# Designing a minibinder against a putative gamma-glutamylcyclotransferase

The surface this binder covers on its target, a putative gamma-glutamylcyclotransferase, is part helix and part loop, with aromatic rings set among polar and charged side chains. The binder, 68 residues long, lays two helices across it. Every structure and binding outcome here is a computational prediction, with no laboratory measurement behind it.

Target sequence: MHSLFVYGTLRPQQPNAHVMERIGGSWKAAYIRGHLQQRGWGAEFGSPGIQLSDSGETVQGYVFISEHLPQYWEELDAFEGDEYQRIPVKVYLENGEMIESLVYALKD

Starting binder: DAFARSMAAQYAIFLLYRRRYAEARERERRGIDPEEARRERRRYARLMRGVIQRMLVLLILEFVFGDD

Backbone model:
Amino acid sequence: MHSLFVYGTLRPQQPNAHVMERIGGSWKAAYIRGHLQQRGWGAEFGSPGIQLSDSGETVQGYVFISEHLPQYWEELDAFEGDEYQRIPVKVYLENGEMIESLVYALKD
Amino acid sequence: DAFARSMAAQYAIFLLYRRRYAEARERERRGIDPEEARRERRRYARLMRGVIQRMLVLLILEFVFGDD
Repeated sequence: MHSLFVYGTLRPQQPNAHVMERIGGSWKAAYIRGHLQQRGWGAEFGSPGIQLSDSGETVQGYVFISEHLPQYWEELDAFEGDEYQRIPVKVYLENGEMIESLVYALKD
Repeated sequence: DAFARSMAAQYAIFLLYRRRYAEARERERRGIDPEEARRERRRYARLMRGVIQRMLVLLILEFVFGDD
């Protein structure tokens, strides 16, 4: 899997975007479904965490695509920390295409 | 620069969690809802360790894996 959906501080023009820029890849605007909660360390930056739900609200963000991601999963997991888990997610692109990706979502 | 700003932001969060930790510890010491206070103290201790880990990852990505 060579993609990650970001909706918080790792997004372009957000405080930690430089982390993704160092990995290097391409971005596509996209959205996922879920419920945003005022929980997780990102909330201190105005970036609440998501709990995935097919019936949830639309959460706008970006899918990051890079062949380098497998080299960085361990560091990204450590960066996000134990409040989050990296899990499969359906990502909806602006062109109507659905792709399967990964996201850091809040643990239950 | 972006790295420096990110580190400063993490340190600000650390200071916030440290204050909340100290407040919860004081409530626990005074016996004001002490089981709740103990849970809050433990929660903020864990969150402070999380900030330290995140800052360390930022350093590693900036200075160890940073290539030309």

Each design is made from, and compared with, the best binder so far, called the template. Changes are always to the binder, and the partners they touch belong to the target.

1. Is complex formation predicted to be favoured or disfavoured by Ala2Leu + Arg54Gly + Leu58Phe? In helix 1, Ala2 rests against target His18; in helix 2, Arg54 lies against Trp41 and Phe79, and Leu58 against Phe79. Result: Strongly disfavoured. No reliable placement emerges. Glycine removes a long side chain and tends to loosen a helix, while phenylalanine may crowd Phe79, but the individual effects cannot be separated.

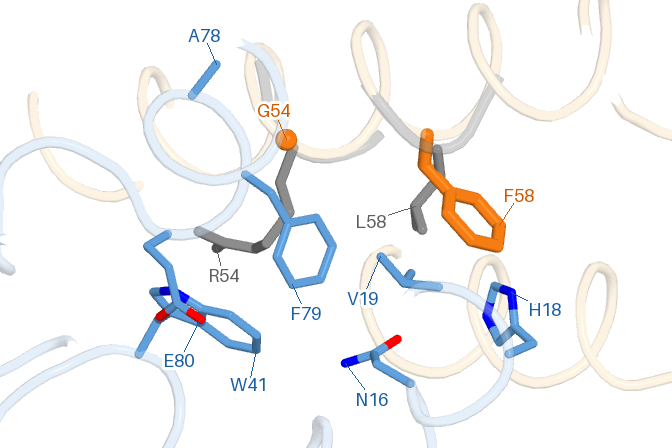
Arg54Gly + Leu58Phe laid onto the template's pose near target Trp41 and Phe79, with old side chains gray, new ones orange and target residues blue. The close-ups each come from a single predicted structure, whose polar contacts are dashed; the description keeps to bonds found in a majority of the models.

2. Would the Glu62Arg variant be expected to bind more weakly than the template, or more strongly? Glu62, in helix 2, forms a salt bridge with target Arg22. Result: More strongly, most likely, and it becomes the template. Arg62 only grazes Arg22, while binder Ser6 gains hydrogen bonds to His18 and the Pro15 backbone. Local chemistry does not explain a gain from giving up a salt bridge; helix 1 may simply settle differently.

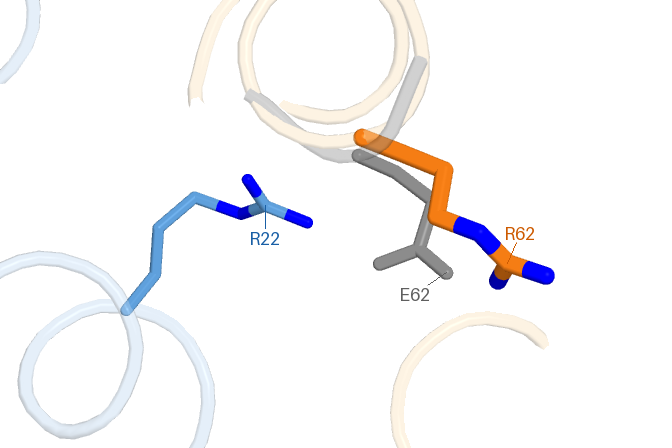
Glu62Arg beside target Arg22.

3. Does the predicted binding of Gln10Glu + Arg62Glu retain, exceed or fall short of the template's? Gln10, in helix 1, brushes target Trp41 and Phe45, and Arg62 brushes Arg22. Result: It falls far short, with no dependable binding arrangement. Since Glu62 merely restores the starting residue, suspicion falls on Glu10, whose charge may be poorly accommodated beside aromatic rings.

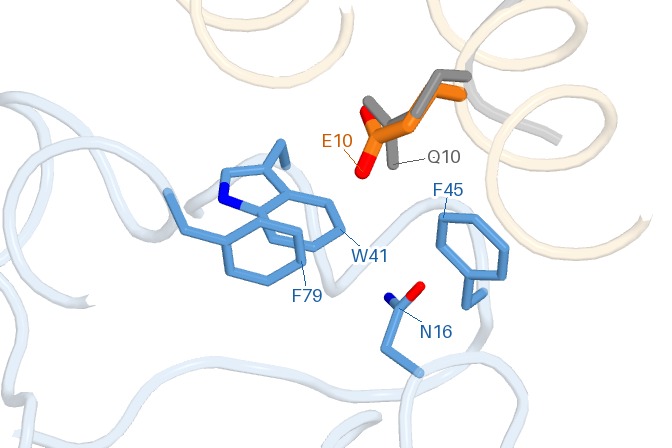
Gln10Glu laid onto the template's pose, with target Asn16, Trp41, Phe45 and Phe79.

4. Does Ala9Tyr + Gln10Glu + Leu16His undermine what the template is predicted to do well? All lie in helix 1, where Ala9 touches target Phe45, Gln10 skims Trp41 and Phe45, and Leu16 meets Glu44. Result: Yes, it undermines it. Tyr9 reaches Thr9 and Pro15, Glu10 hydrogen-bonds to Asn16, and His16 hydrogen-bonds to Glu44 while leaning on Phe45. Binder Ile13 and Tyr17 lose their packing against Glu44, among other shifts. The new contacts may not repay these losses and the charge at position 10.

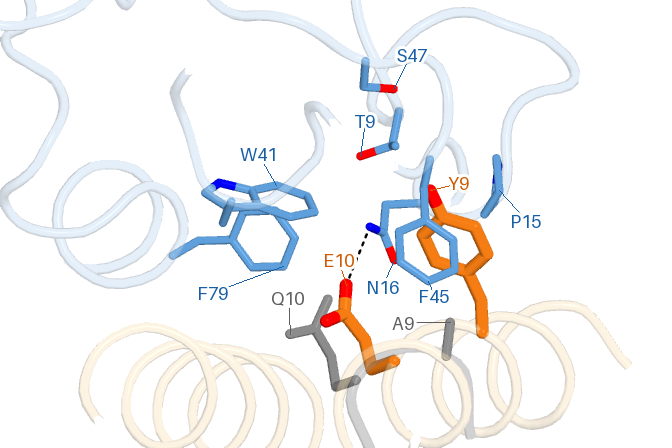
Ala9Tyr + Gln10Glu among target Thr9, Pro15, Asn16, Trp41 and Phe45.

5. Does the prediction favour or disfavour the complex after Ala9Tyr + Gln10Glu + Leu58Ile? Ala9 sits against target Phe45, Gln10 lightly meets Trp41 and Phe45, and Leu58 contacts Phe79. Result: It heavily disfavours it, and the binder's position becomes uncertain. Glu10 recurs in these setbacks, although this combination cannot establish it as the cause.

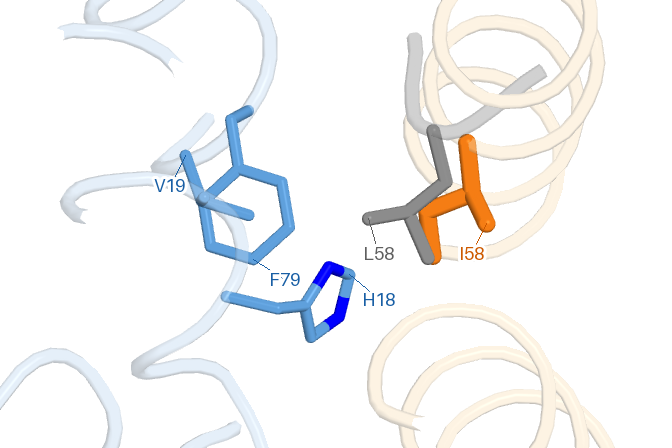
Leu58Ile laid onto the template's pose, with target His18, Val19 and Phe79.

6. Would Leu16Phe + Arg20Lys + Gln53Met give weaker or stronger predicted binding? In helix 1, Leu16 lies against target Glu44 and Arg20 forms a salt bridge with it; in helix 2, Gln53 hydrogen-bonds to the Ala78 backbone. Result: Weaker, most likely. Phe16 and Met53 hardly reach their partners, Lys20 holds no lasting contact, and binder Tyr17 slips off Glu44. Methionine cannot replace an amide's hydrogen bond, so lost polar pairing is a plausible cost, though no single change is isolated.

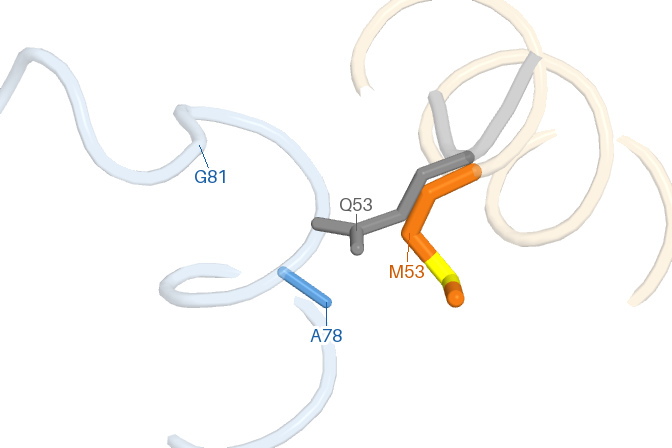
Gln53Met beside target Ala78 and Gly81.

7. Does Val57His + Leu61Val + Gly66Asn retain, exceed or fall short of the template's modelled binding? In helix 2, Val57 nestles against target Glu75, Ala78 and Phe79. Leu61 contacts Val19, Tyr72 and Glu75 and has a backbone hydrogen bond with Arg22, which Gly66 grazes. Result: It falls far short, without a trustworthy complex. A larger, polar residue at 57 and a shorter one at 61 could together spoil a close hydrophobic fit.

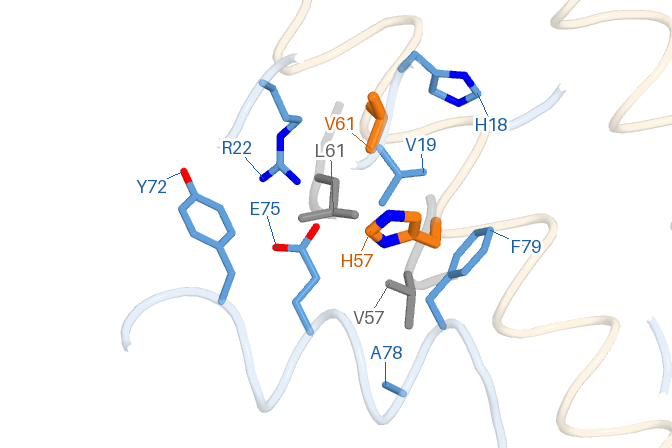
Val57His + Leu61Val with target Val19, Arg22, Tyr72, Glu75, Ala78 and Phe79.

8. Is Ala9Tyr + Ile13Leu + Leu16His expected to undermine the template's hold? Along helix 1, Ala9 touches target Phe45, Ile13 touches Glu44 and Phe45, and Leu16 touches Glu44. Result: No, it builds on it, and becomes the template. Tyr9 spans Thr9, Pro15 and Phe45; Leu13 meets Trp41 and Phe45; His16 hydrogen-bonds to Glu44 and rests on Phe45. Binder Gln10 gains a hydrogen bond to Asn16, while Ser6 loses its bonds to Asn16 and His18. Fuller coverage of the aromatic loop residues probably helps. Relative to design 4, the difference is Leu13 together with a retained Gln10.

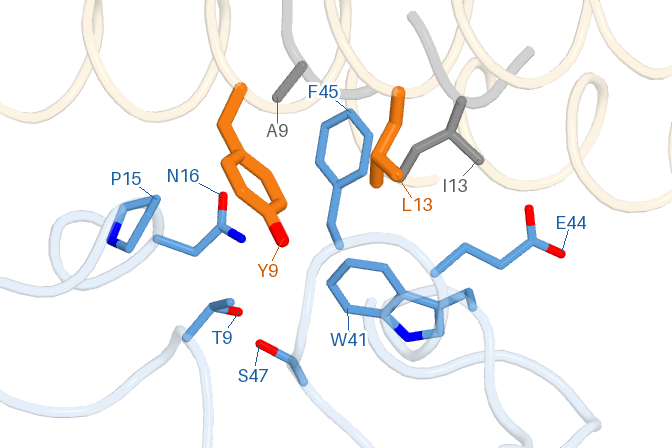
Ala9Tyr + Ile13Leu among target Thr9, Pro15, Trp41, Glu44 and Phe45.

9. Is the modelled complex favoured or disfavoured by Tyr17Phe? Tyr17, in helix 1, hydrogen-bonds to the backbone of target Trp41. Result: Favoured, and Phe17 joins the template. Without the hydroxyl, the ring only skims Trp41, and binder Arg20 also loses its salt bridge to Glu44. The contacts do not account for the improvement, but neither lost interaction appears essential.

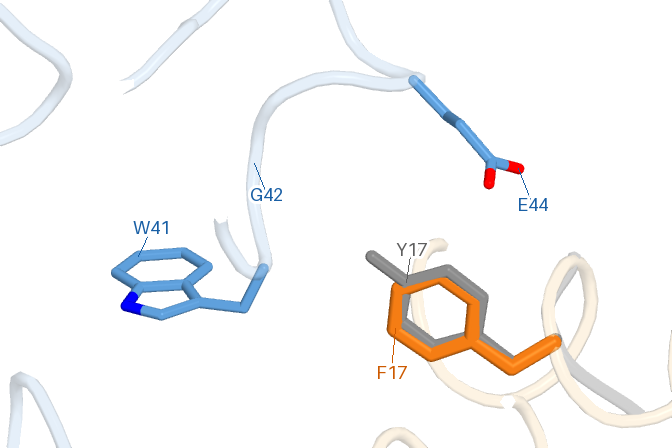
Tyr17Phe near target Trp41, Gly42 and Glu44.

10. Would Gln10Glu alone be predicted to weaken or strengthen binding? Gln10 now hydrogen-bonds to target Asn16. Result: Weaken it, most likely. Glu10 keeps that bond, and binder Ser6 adds one to Asn16. With shape nearly unchanged, the likely cost is shielding a negative charge from water near the target's aromatic rings, which fits every design carrying Glu10.

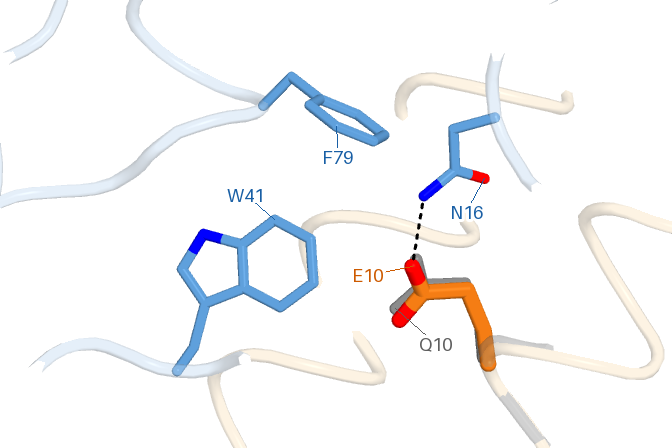
Gln10Glu with target Asn16, Trp41 and Phe79.

11. Does Met48Ile + Arg62Glu retain, exceed or fall short of the template in computed binding? In helix 2, Met48 has no stable partner on the target, and Arg62 just reaches Arg22. Result: It roughly retains it, and the template stays. Ile48 likewise makes no lasting contact. Glu62 forms a salt bridge and a backbone hydrogen bond with Arg22 and hydrogen-bonds to His18, while binder Ser6 trades a bond to the Pro15 backbone for one to Asn16. These attractive pairings bring no clear net gain.

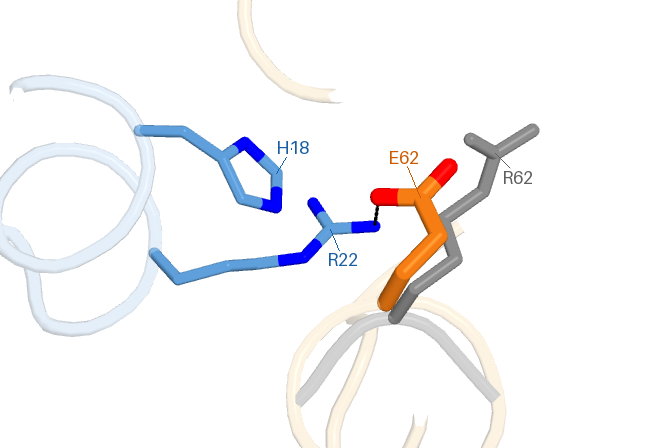
Arg62Glu beside target His18 and Arg22.

12. Does Gln53Phe undermine the template's predicted binding? Gln53, in helix 2, hydrogen-bonds to the backbone of target Ala78. Result: Yes, severely; the model no longer places the binder with confidence. A phenyl ring cannot donate that bond and may be too bulky here. Together with Met53 in design 6, this suggests that the site prefers a polar side chain.

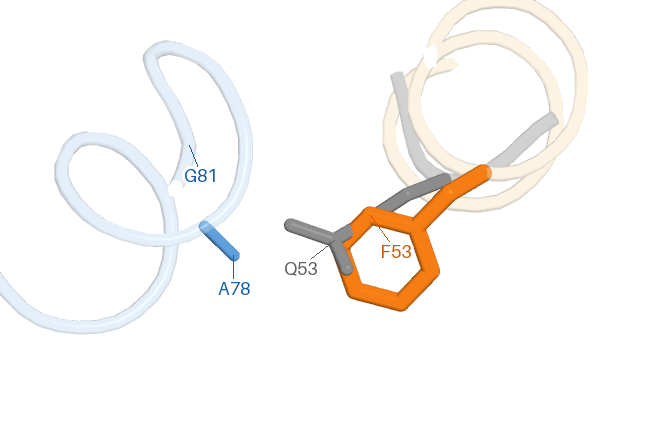
Gln53Phe beside target Ala78 and Gly81.

13. Is complex formation expected to be favoured or disfavoured by Leu58Ile? Leu58 lies against target Phe79. Result: Neither; it is about the same, and the template keeps leucine. Ile58 maintains the Phe79 contact, binder Arg62 leans on His18, and Ser6 again switches from the Pro15 backbone to Asn16. Either aliphatic isomer seems able to cover the ring.

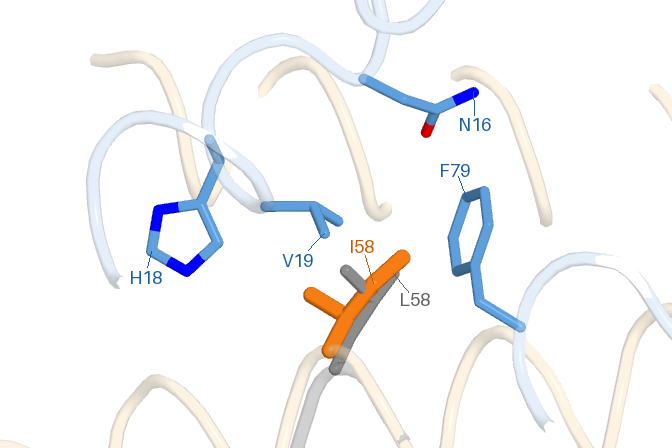
Leu58Ile with target Asn16, His18, Val19 and Phe79.

14. Would the Phe3Leu + Arg54Trp variant bind more weakly or more strongly in the model? Phe3, in helix 1, contacts target His18, and Arg54 lies against Trp41 and Phe79. Result: Far more weakly, most likely, with no credible docked position. Rigid tryptophan may not fit where flexible, positively charged arginine lies along the rings. As in design 1, however, Arg54 is not changed alone, and losing Phe3 could contribute.

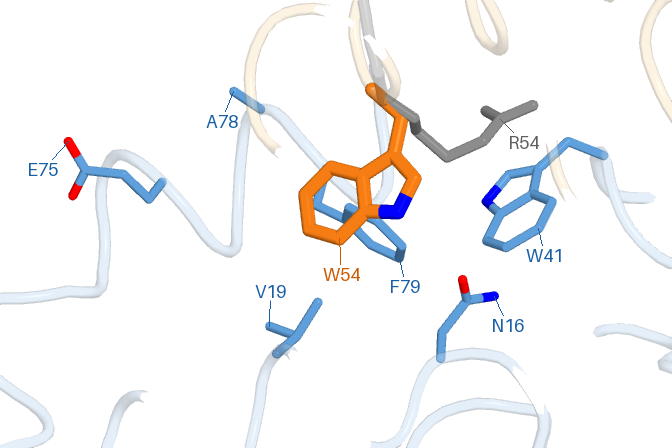
Arg54Trp laid onto the template's pose near target Trp41, Ala78 and Phe79.

15. Does Leu58Ile + Arg62Glu retain, exceed or fall short of the template's predicted binding? Leu58 contacts target Phe79, and one helical turn away Arg62 grazes Arg22. Result: It exceeds it, and both changes enter the template. Ile58 stays on Phe79, Glu62 hydrogen-bonds to His18, and binder Ser6 makes the same switch to Asn16. Neither change brought a gain in design 11 or 13, so the benefit may depend on their pairing. Given design 2, the preferred charge at 62 seems to depend on context.

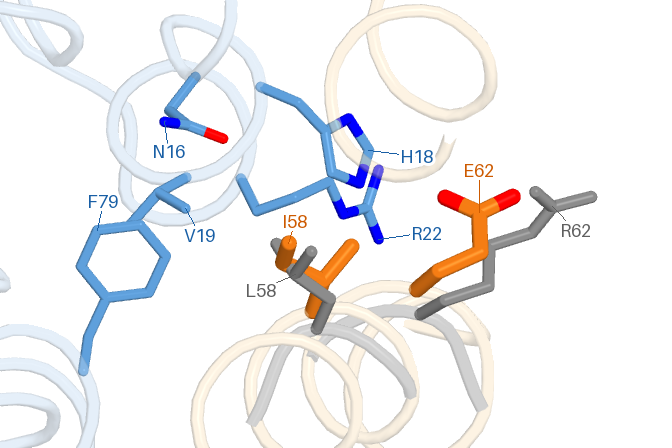
Leu58Ile + Arg62Glu with target His18, Val19, Arg22 and Phe79.

16. Is Tyr9Asn predicted to undermine what the template does well? Binder Tyr9 covers target Thr9, Pro15 and Phe45. Result: Yes, and by a wide margin. Asn9 still touches Pro15 and hydrogen-bonds to Asn16, but it leaves Thr9 and Phe45. Binder Arg5 loses Pro15, and Gln10 loses its bond to Asn16. A small amide apparently cannot replace the broad surface with which a ring bridges these loops.

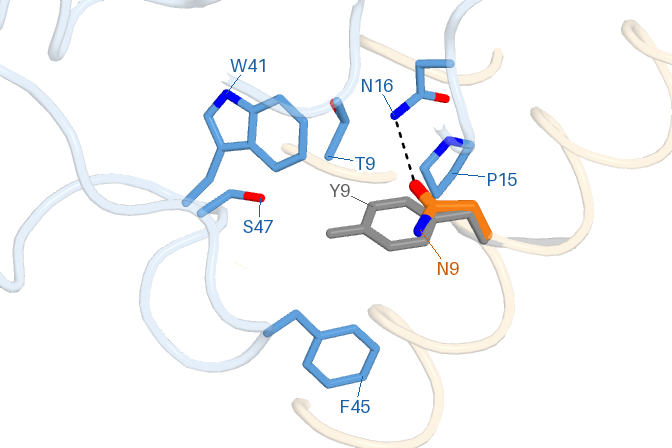
Tyr9Asn among target Thr9, Pro15, Asn16 and Phe45.

17. Does the model favour or disfavour complex formation with Ala2Tyr? Ala2, at the start of helix 1, rests against target His18. Result: It disfavours it, so alanine stays. Tyr2 touches both His18 and Glu21, and binder Arg5 gains a hydrogen bond to the Gln13 backbone. The added contacts leave the decline unexplained.

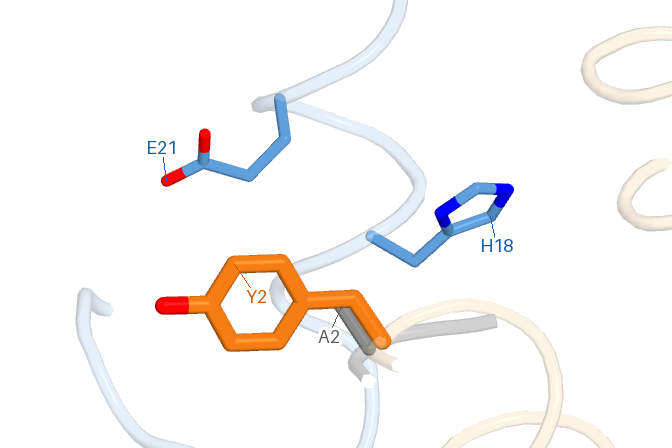
Ala2Tyr beside target His18 and Glu21.

The best binder overall is design 15, which is predicted to bind far better than the start, with a confidently modelled interface. It carries Ala9Tyr + Ile13Leu + Leu16His + Tyr17Phe + Leu58Ile, with position 62 back at its original glutamate.

Final binder: DAFARSMAYQYALFLHFRRRYAEARERERRGIDPEEARRERRRYARLMRGVIQRMLVILILEFVFGDD

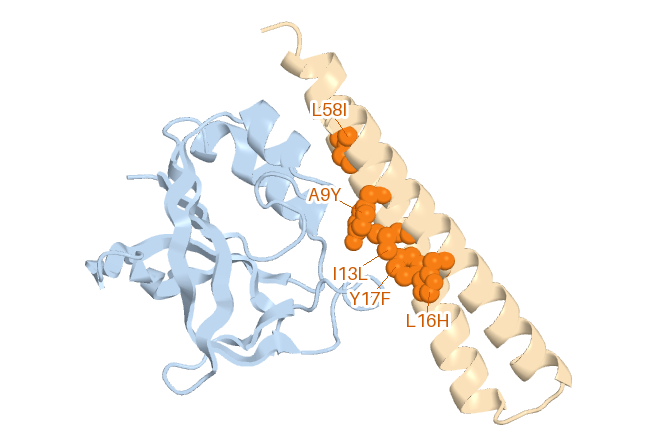
The whole final complex, with the target pale blue, the binder pale orange and side chains that differ from the start as orange spheres.

What does this target want from a binder? On helix 1, the predictions favour a broad aromatic ring at 9 across target Thr9, Pro15 and Phe45, and a neutral amide at 10 for Asn16. They also favour, as part of a set, leucine at 13 against Trp41 and Phe45 and histidine at 16 for Glu44. Phenylalanine is preferred to tyrosine at 17, and alanine to tyrosine at 2.

On helix 2, they favour glutamine at 53 for the target's Ala78 backbone. Arginine at 54 beside Trp41 and Phe79, and aliphatic residues at 57 and 61, look worth keeping, although they are only ever changed in combination. Leucine or isoleucine at 58 covers Phe79, and isoleucine does best alongside glutamate at 62, which reaches His18.

The predictions argue against a negative charge at 10, a small polar residue at 9 and a hydrophobic replacement at 53. They also caution against choosing a change for its extra hydrogen bond or salt bridge alone, since here such additions do not reliably improve modelled binding.